The target is an mRNA interferase from Cytophagales.

Target sequence: MMRQGEVWLVDFAPKIGQEIGKVRPAIIVNHDAVGVLKLKIVVPVTDALKNPKEWLIPVVPNPSNGLFKPSVVDCFQVKSISEQRFIRKVGVLTTKEANAVKIGLIKVLGLI

Starting minibinder sequence: GLNAFVIEKITIDGDDYLVRASIVDGILTVKAKKDDDDHVTEYHDEEDYDPNADPVIKIIDLDGYKVKVTITYDPDTNKLTAKLKLLN

Predicted complex (target, then binder):
Amino acid sequence: MMRQGEVWLVDFAPKIGQEIGKVRPAIIVNHDAVGVLKLKIVVPVTDALKNPKEWLIPVVPNPSNGLFKPSVVDCFQVKSISEQRFIRKVGVLTTKEANAVKIGLIKVLGLI
Amino acid sequence: GLNAFVIEKITIDGDDYLVRASIVDGILTVKAKKDDDDHVTEYHDEEDYDPNADPVIKIIDLDGYKVKVTITYDPDTNKLTAKLKLLN
């Protein structure tokens, strides 16, 4: 079951331009009740960056999230993808982590 | 409940590998990957955690290297420890 807040390995290839690519961890962010098509809305996880932005949400490894090192959830790379791109579940965000990602999405999408 | 994890690094022939062990909801999970930019997990194993079988010893394969992983959980401190040894 692919539910909001879960961390999955996702294949983002092929990409165009500055889209995120490669196989990477990603967070499912769509509400669980929104499920008419076999799609999920995700934000990718990348290595920690030097230039923080409000939509680059820092996350560190904890018991549940399955991460190996300090990382960043890149809310600007939010995208709707086929369930077929999902490889394997690697963890689940805590409520605090999920809420921080939600705030990043609010800012990226101008929903303030 | 048992919610603990540890991440250790081993360097083999100039390459770094990360090994993650966790106990969550009674499941002991061991994962490992080469420390590179693609974030693909190279090893994955799950089993029920048995406190009477502590330490847990696993021999895992990382790019053809055999690595002994010795996993100890201290319930008094909620501390999970992993020790890594390259085998020849």
């Amino acid at each position: 079951m692919m539910r909001q807040g879960e961390v999955w390995l996702v294949d983002f290839a092929p990409k165009i331009g500055q889209e995120i690519g490669k196989v990477r961890p990603a967070i499912i962010v769509n509400h669980d009740a929104v499920g008419v098509l076999k799609l999920k809305i995700v934000v990718p996880v990348t290595d920690a960056l030097k230039n923080p932005k409000e939509w680059l949400i820092p996350v560190v490894p904890n018991p549940s999230n399955g991460l190996f090192k300090p990382s960043v959830v890149d809310c600007f790379q939010v995208k709707s993808i086929s369930e077929q791109r999902f490889i394997r579940k690697v963890g689940v965000l805590t409520t605090k982590e999920a809420n921080a990602v939600k705030i990043g999405l609010i800012k990226v999408l101008g929903l303030i | 409940g048992l919610n603990a994890f540890v991440i250790e690094k081993i360097t083999i022939d100039g390459d770094d590998y990360l090994v993650r062990a966790s106990i969550v909801d009674g499941i002991l999970t061991v994962k490992a990957k080469k420390d590179d930019d693609d974030h693909v997990t190279e090893y994955h194993d799950e089993e029920d955690y048995d406190p009477n079988a502590d330490p847990v010893i696993k021999i895992i394969d990382l790019d053809g290297y055999k690595v002994k992983v010795t996993i100890t959980y201290d319930p008094d401190t909620n501390k999970l420890t992993a020790k890594l040894k390259l085998l020849n």

All structures and binding effects described here are computed predictions, not experimental measurements.

## Design 1: F5Y and D35I

F5, on the binder's first strand, lies against target loop residues P61, N62 and P63, while D35, in a binder loop, forms a salt bridge with target K69. With F5Y and D35I, the design ranks far worse than the starting sequence, which remains the baseline. The model cannot place it reliably on the target. Either the added hydroxyl or the loss of the charge facing K69 could be responsible.

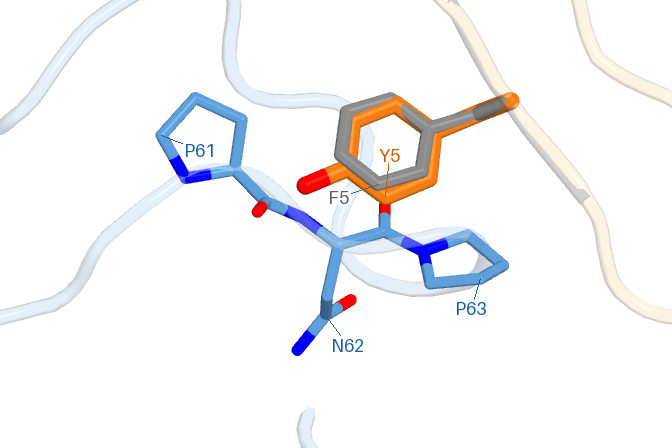
F5Y laid onto the baseline pose beside target P61, N62 and P63, with the old side chain gray, the new one orange and target residues blue. Each close-up shows one of several predicted models, with close polar atoms joined by dashes; only those that persist from model to model count as bonds in the text.

## Design 2: R20H and D37T

R20H alters a second-strand arginine that hydrogen-bonds to the target backbone at N62, P63 and L67 and rests against G66 and F68. D37T replaces a binder loop aspartate that pairs with target K22 and R24 but sits near the like-charged D47. The pair ranks far worse than the baseline, and its binding geometry is uncertain. Histidine probably cannot match arginine's reach, though the lost negative charge may also matter.

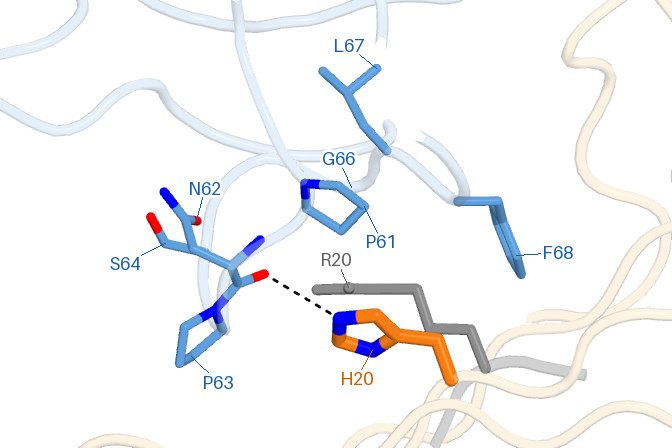
R20H beside the target loop, including N62, P63, L67 and F68.

## Design 3: F5W and S22F

F5W enlarges the binder ring that meets target P61 through P63, and S22F puts another ring on the second strand, where serine only grazes P63. Predicted binding is far weaker. No dependable pose emerges, so crowding around P63 is only a possible explanation.

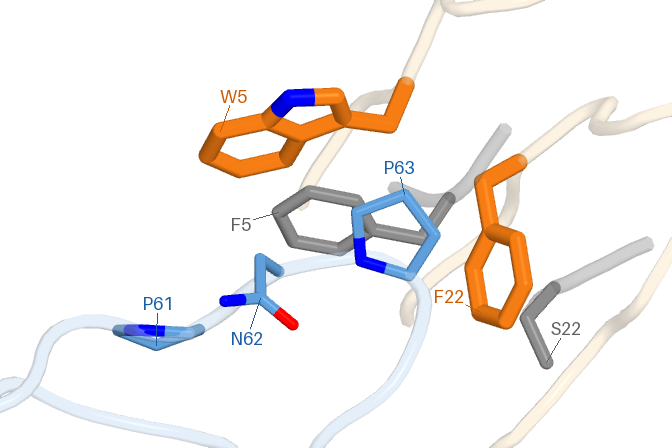
F5W and S22F with target P61, N62 and P63.

## Design 4: R20I and D35L

Aliphatic side chains replace both binder R20, which donates hydrogen bonds to the target loop backbone, and binder D35, the partner of target K69. This design ranks far worse, with no well-defined complex. Neither new side chain can make its predecessor's polar interactions, and either loss could account for the result.

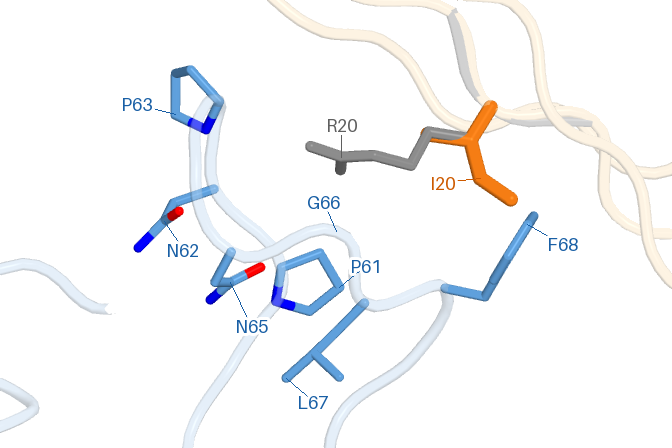
R20I laid onto the baseline pose, near target N62, P63, L67 and F68.

## Design 5: R20I and D38E

R20I again removes the arginine that reaches the target backbone. It now comes with D38E, which lengthens a binder loop residue in marginal contact with target V23 and R24. The design is predicted to bind far more weakly, and its placement is unresolved. Since D38E is conservative and peripheral, suspicion falls on R20I, although its effect is not isolated.

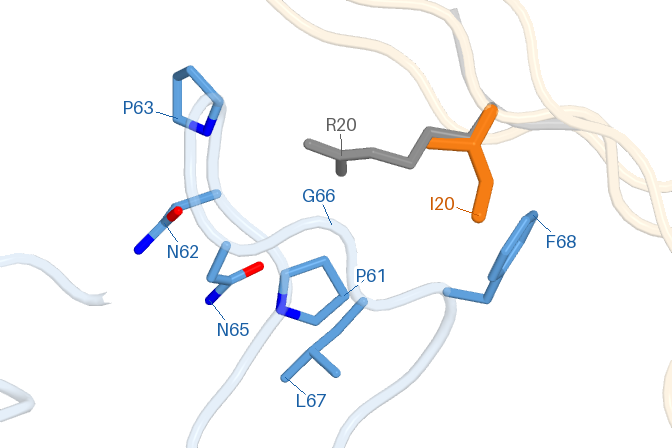
R20I superimposed on the baseline pose, with target residues including N62, P63, G66 and L67.

## Design 6: F5H and L18K

F5H makes the binder ring beside target P61 through P63 more polar. L18K introduces a charge on the second strand, where leucine touches target F68. Together they rank far worse than the baseline. The new contacts cannot be read with confidence, but both substitutions set polar groups against largely nonpolar surfaces, where shedding water may be costly.

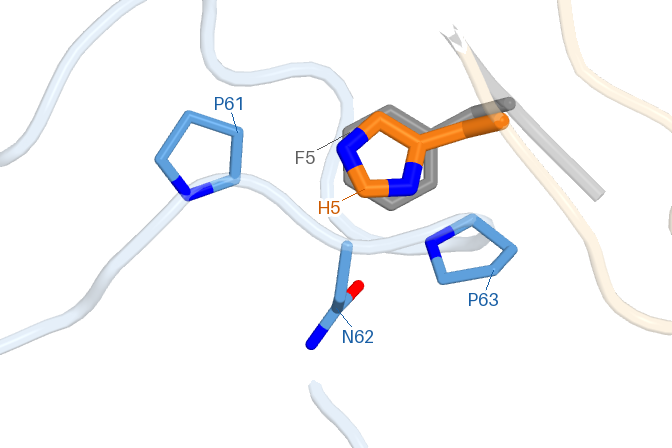
F5H next to target P61, N62 and P63.

## Design 7: L18Y and A32E

Both substitutions lie near target F68: binder L18 contacts it directly, and A32, on the third strand, only brushes it. The result is a far worse ranking and no trustworthy pose. Tyrosine's bulk or glutamate's charge may be hard to accommodate, and the two effects cannot be separated.

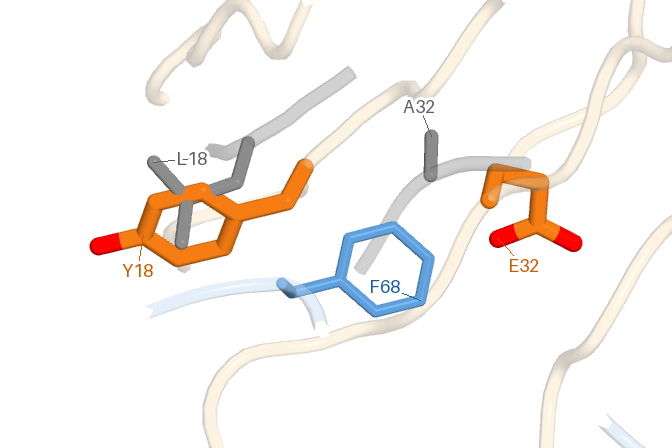
L18Y and A32E around target F68.

## Design 8: K33W

K33W acts alone, replacing a lysine on the binder's third strand that leans against target F68. The design ranks worse than the baseline, and the model leaves its orientation in doubt. An aromatic neighbour can suit phenylalanine, but a rigid indole may fit this space less readily than a slender, flexible chain.

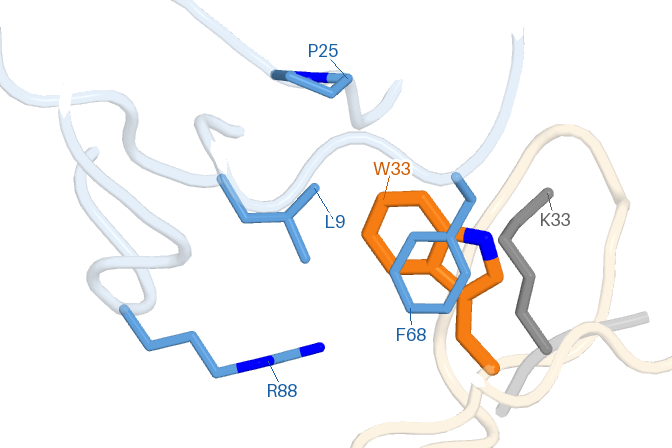
K33W with target L9, P25, F68 and R88.

## Design 9: F5M

F5M exchanges the binder ring lying on target P61, N62 and P63 for a flexible thioether chain. Predicted binding is essentially unchanged, and the starting sequence stays the baseline. M5 covers the same target residues, although binder R20 loses its hydrogen bond to P63. The position appears to accept nonpolar contact without requiring an aromatic ring.

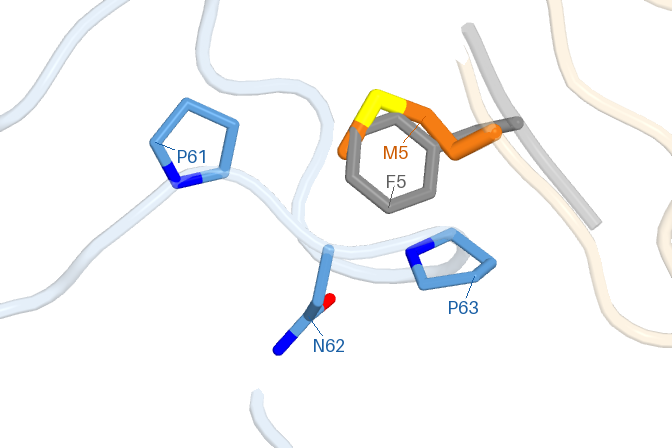
F5M against target P61, N62 and P63.

## Design 10: F5M and H39S

F5M, facing target P61 through P63, is now joined by H39S, which shrinks a binder loop residue in contact with target R24 and P25. This design ranks better and becomes the baseline, carrying both substitutions forward.

M5 keeps the phenylalanine's contacts, while S39 and binder D38 settle against target V23. The backbone of binder D35 gains a hydrogen bond to target K69, and binder T41 gains one to target R88. Binder D37 moves away from target D47 but gives up its salt bridge to K22, and binder R20 again loses its bond to P63. Because F5M alone is neutral, the gain points to H39S, at least alongside M5. The smaller residue probably lets the loop reseat.

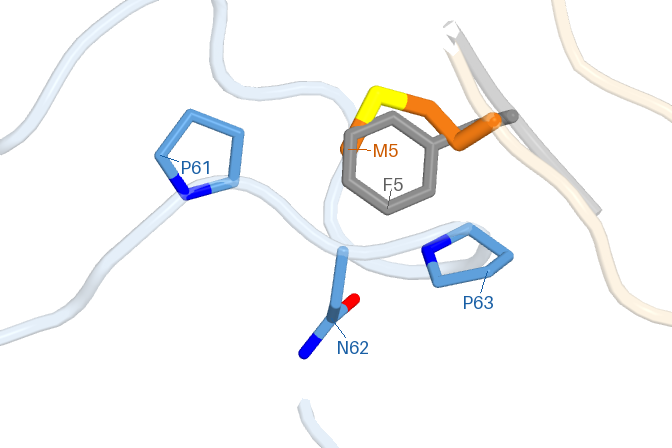
F5M and its target neighbours P61, N62 and P63.

## Design 11: K33M

In the new baseline, binder K33 touches target F68 and lies near the like-charged target K69. K33M removes the charge while keeping a similar shape. The design is predicted to bind more weakly. M33 still meets F68, and binder R20 regains its bond to P63, but the binder loop loses the D35 backbone bond to K69 and the D38 and S39 contacts with V23. Lysine may help position that acidic loop, outweighing the apparent repulsion.

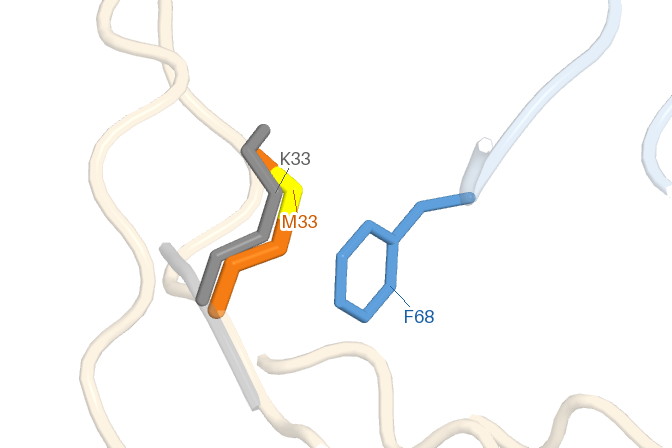
K33M beside target F68.

## Design 12: M5G and S39R

M5G deletes the binder side chain covering target P61 through P63, and S39R puts a long cation where serine touches target V23. The combination ranks far worse, without a reliable binding mode. Glycine sacrifices contact and tends to destabilize strands, while arginine may crowd the loop or repel target K22 and R24. Any of these could contribute.

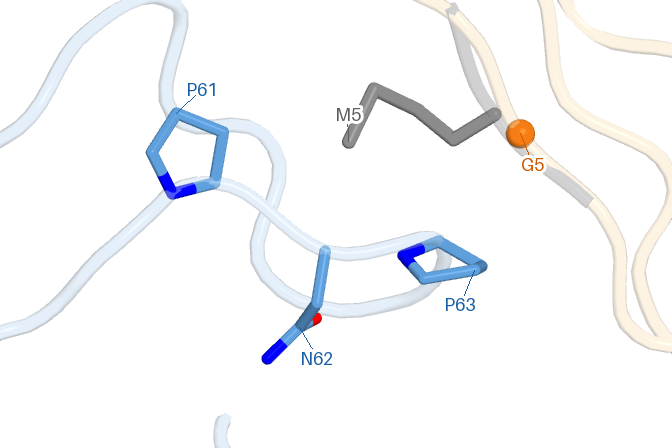
M5G opposite target P61, N62 and P63.

## Design 13: R20T and K33L

R20T shortens the binder residue bonded to the backbone of target N62 and L67, and K33L puts a branched hydrocarbon in place of the lysine near target F68 and K69. Modelled binding is far weaker, and the complex is poorly defined. Earlier designs altering either position also rank worse, so both substitutions may share in the loss.

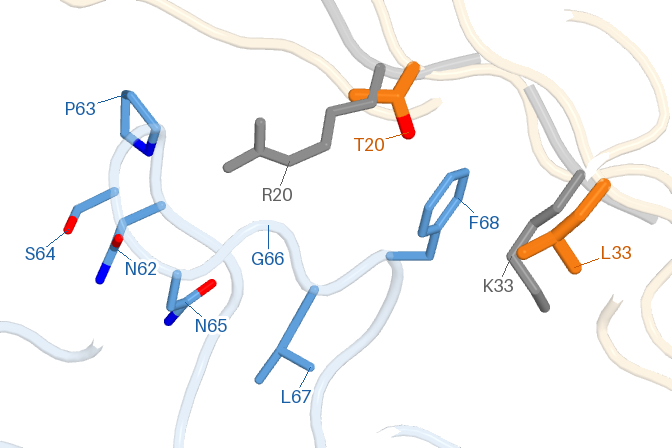
R20T and K33L along target residues N62 through F68.

## Design 14: K31M

K31, on the binder's third strand, lies against target F68 and hydrogen-bonds to the backbone of target V90. With K31M as its only substitution, the design ranks far better and becomes the baseline.

M31 gives up the hydrogen bond but nestles among target G66, F68 and V90. Elsewhere, binder R20 recovers its bond to P63, and binder V40 and H44 gain contacts with target V23 and R88, respectively. The binder's D35 backbone bond to K69, D38 contact with V23 and T41 bond to R88 disappear. The likely explanation is that this patch is mostly nonpolar: methionine fills it without the cost of partly burying a charge, which lysine's hydrogen bond may not repay.

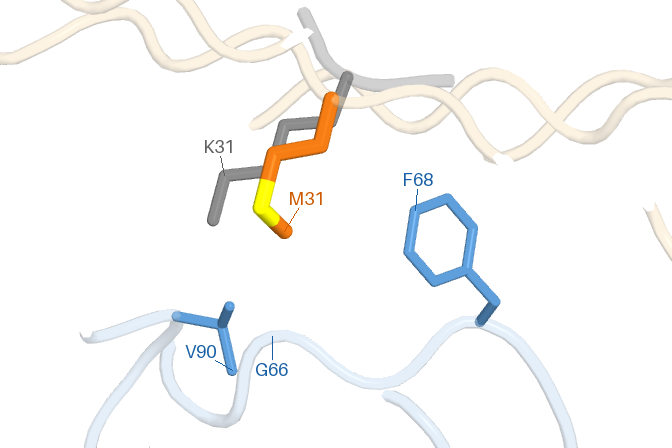
K31M among target G66, F68 and V90.

## Design 15: I7Y and L18V

I7Y enlarges a first-strand binder residue touching target P61 and F68, while L18V shortens another neighbour of F68. The design ranks far worse than the baseline, and no pose can be trusted. Tyrosine may be too large for the space between P61 and F68, though a contribution from valine cannot be excluded.

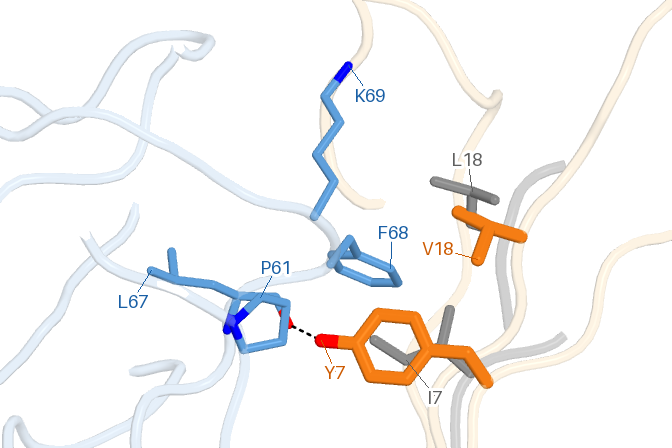
I7Y and L18V with target P61, L67, F68 and K69.

## Design 16: R20Q

Binder R20 now bonds to the backbone of target N62, P63 and L67 and contacts G66 and F68. R20Q offers a shorter, neutral hydrogen-bond donor. Predicted binding is weaker. Q20 retains only the L67 bond and the F68 contact, while binder D37 gains a salt bridge to target R24 and approaches the like-charged D47. This isolated substitution suggests that arginine's length and broad guanidinium group span loop carbonyls that glutamine cannot reach together.

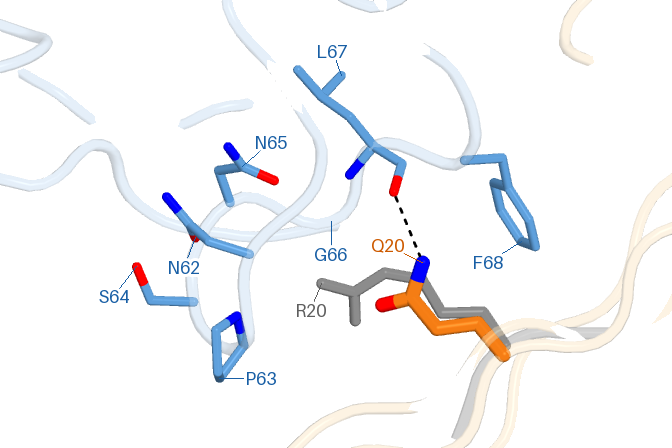
R20Q beside the target loop from N62 through F68.

## Design 17: L18Q

L18Q places an amide where the binder's leucine meets target F68. It ranks worse than the baseline. Q18 keeps that contact and adds a hydrogen bond to the F68 backbone, and binder S22 closes on target P63. Target K69, however, is no longer near binder K33 or paired with binder D35. The new bond probably fails to offset both desolvating the amide and losing the salt bridge.

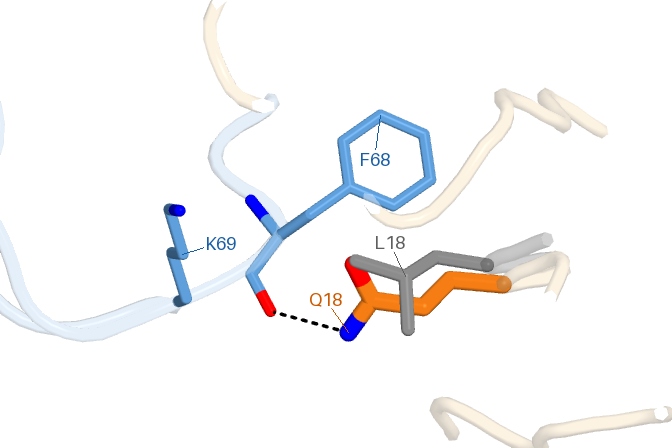
L18Q with target F68 and K69.

## Design 18: A4L and L18A

A4L enlarges a first-strand binder residue at the fringe of target P63, and L18A trims the leucine beside target F68. The design ranks about the same, so neither substitution is kept. L4 remains peripheral and A18 still reaches F68. Target K69 trades binder D35 for D37 as its partner and is no longer close to K33. Binder D37 also nears target D47, binder D38 meets target K22, and binder R20 loses its P63 bond. A small nonpolar residue seems tolerable at position 18, at least with A4L.

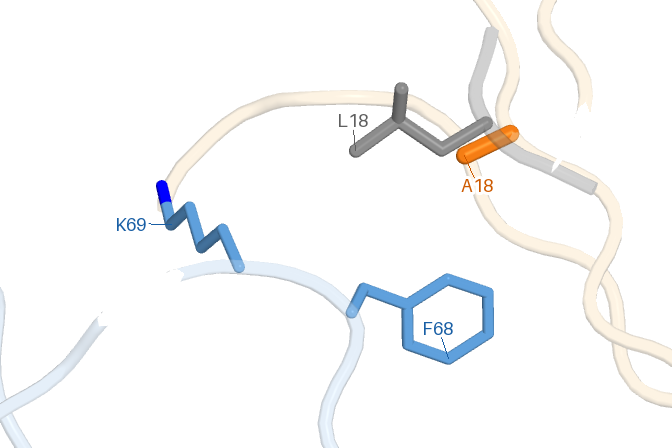
L18A near target F68 and K69.

## Design 19: D37E

In the current baseline, binder D37 forms a salt bridge with target K22, and D37E extends it by a methylene group. Predicted binding hardly changes, and the baseline stands. E37 keeps the bridge but lies near target D47. Binder D38 also pairs with K22, binder S22 contacts target P63, and binder K33 is no longer close to target K69. These gains and costs may cancel, or may simply matter little in a loop.

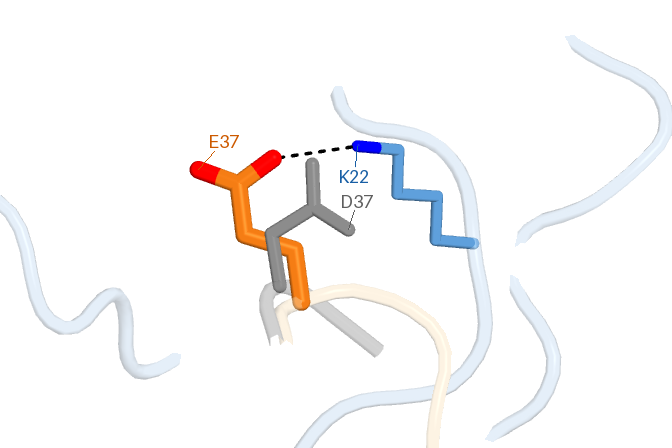
D37E beside target K22.

## The resulting interface

The best overall is design 14, which carries F5M, K31M and H39S. It is predicted to bind far more tightly than the starting sequence, and its interface is modelled with confidence.

Final sequence: GLNAMVIEKITIDGDDYLVRASIVDGILTVMAKKDDDDSVTEYHDEEDYDPNADPVIKIIDLDGYKVKVTITYDPDTNKLTAKLKLLN

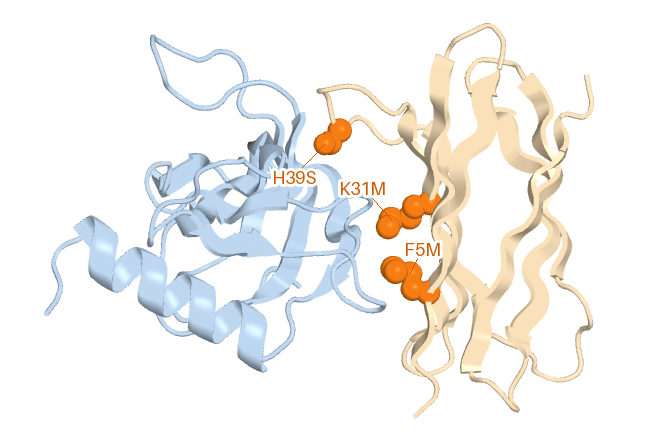
The whole final complex, with the target pale blue, the binder pale orange and the side chains introduced by F5M, K31M and H39S as orange spheres.

The predictions favor a binder whose strands cover the target loop from P61 to K69, especially F68. Binder position 31 offers the clearest gain, preferring methionine to lysine against target G66, F68 and V90. Position 20 favors arginine, which reaches the target backbone at N62, P63 and L67, and every design that replaces it ranks worse. Position 5 accepts phenylalanine or methionine over the target's prolines. Binder N3 and V24 add contact with P63, and I7 and L18 provide nonpolar cover for F68. Binder position 33 favors lysine over methionine or tryptophan, despite the nearby target K69.

In the binder loop, the predictions favor a small serine at position 39, whose backbone hydrogen-bonds to that of target V23 in the final model. Binder V40 and H44 extend the contact over target V23 and R88. Acidic residues at binder positions 35 and 37 complement target K69 and K22, with aspartate and glutamate about equal at 37.

The models argue against shortening R20 or making position 18 polar, even when that adds a hydrogen bond. Larger rings at binder positions 5, 7, 18 and 22, histidine or glycine at 5, and arginine at 39 also look unfavorable, though less certainly, since each appears only alongside another substitution.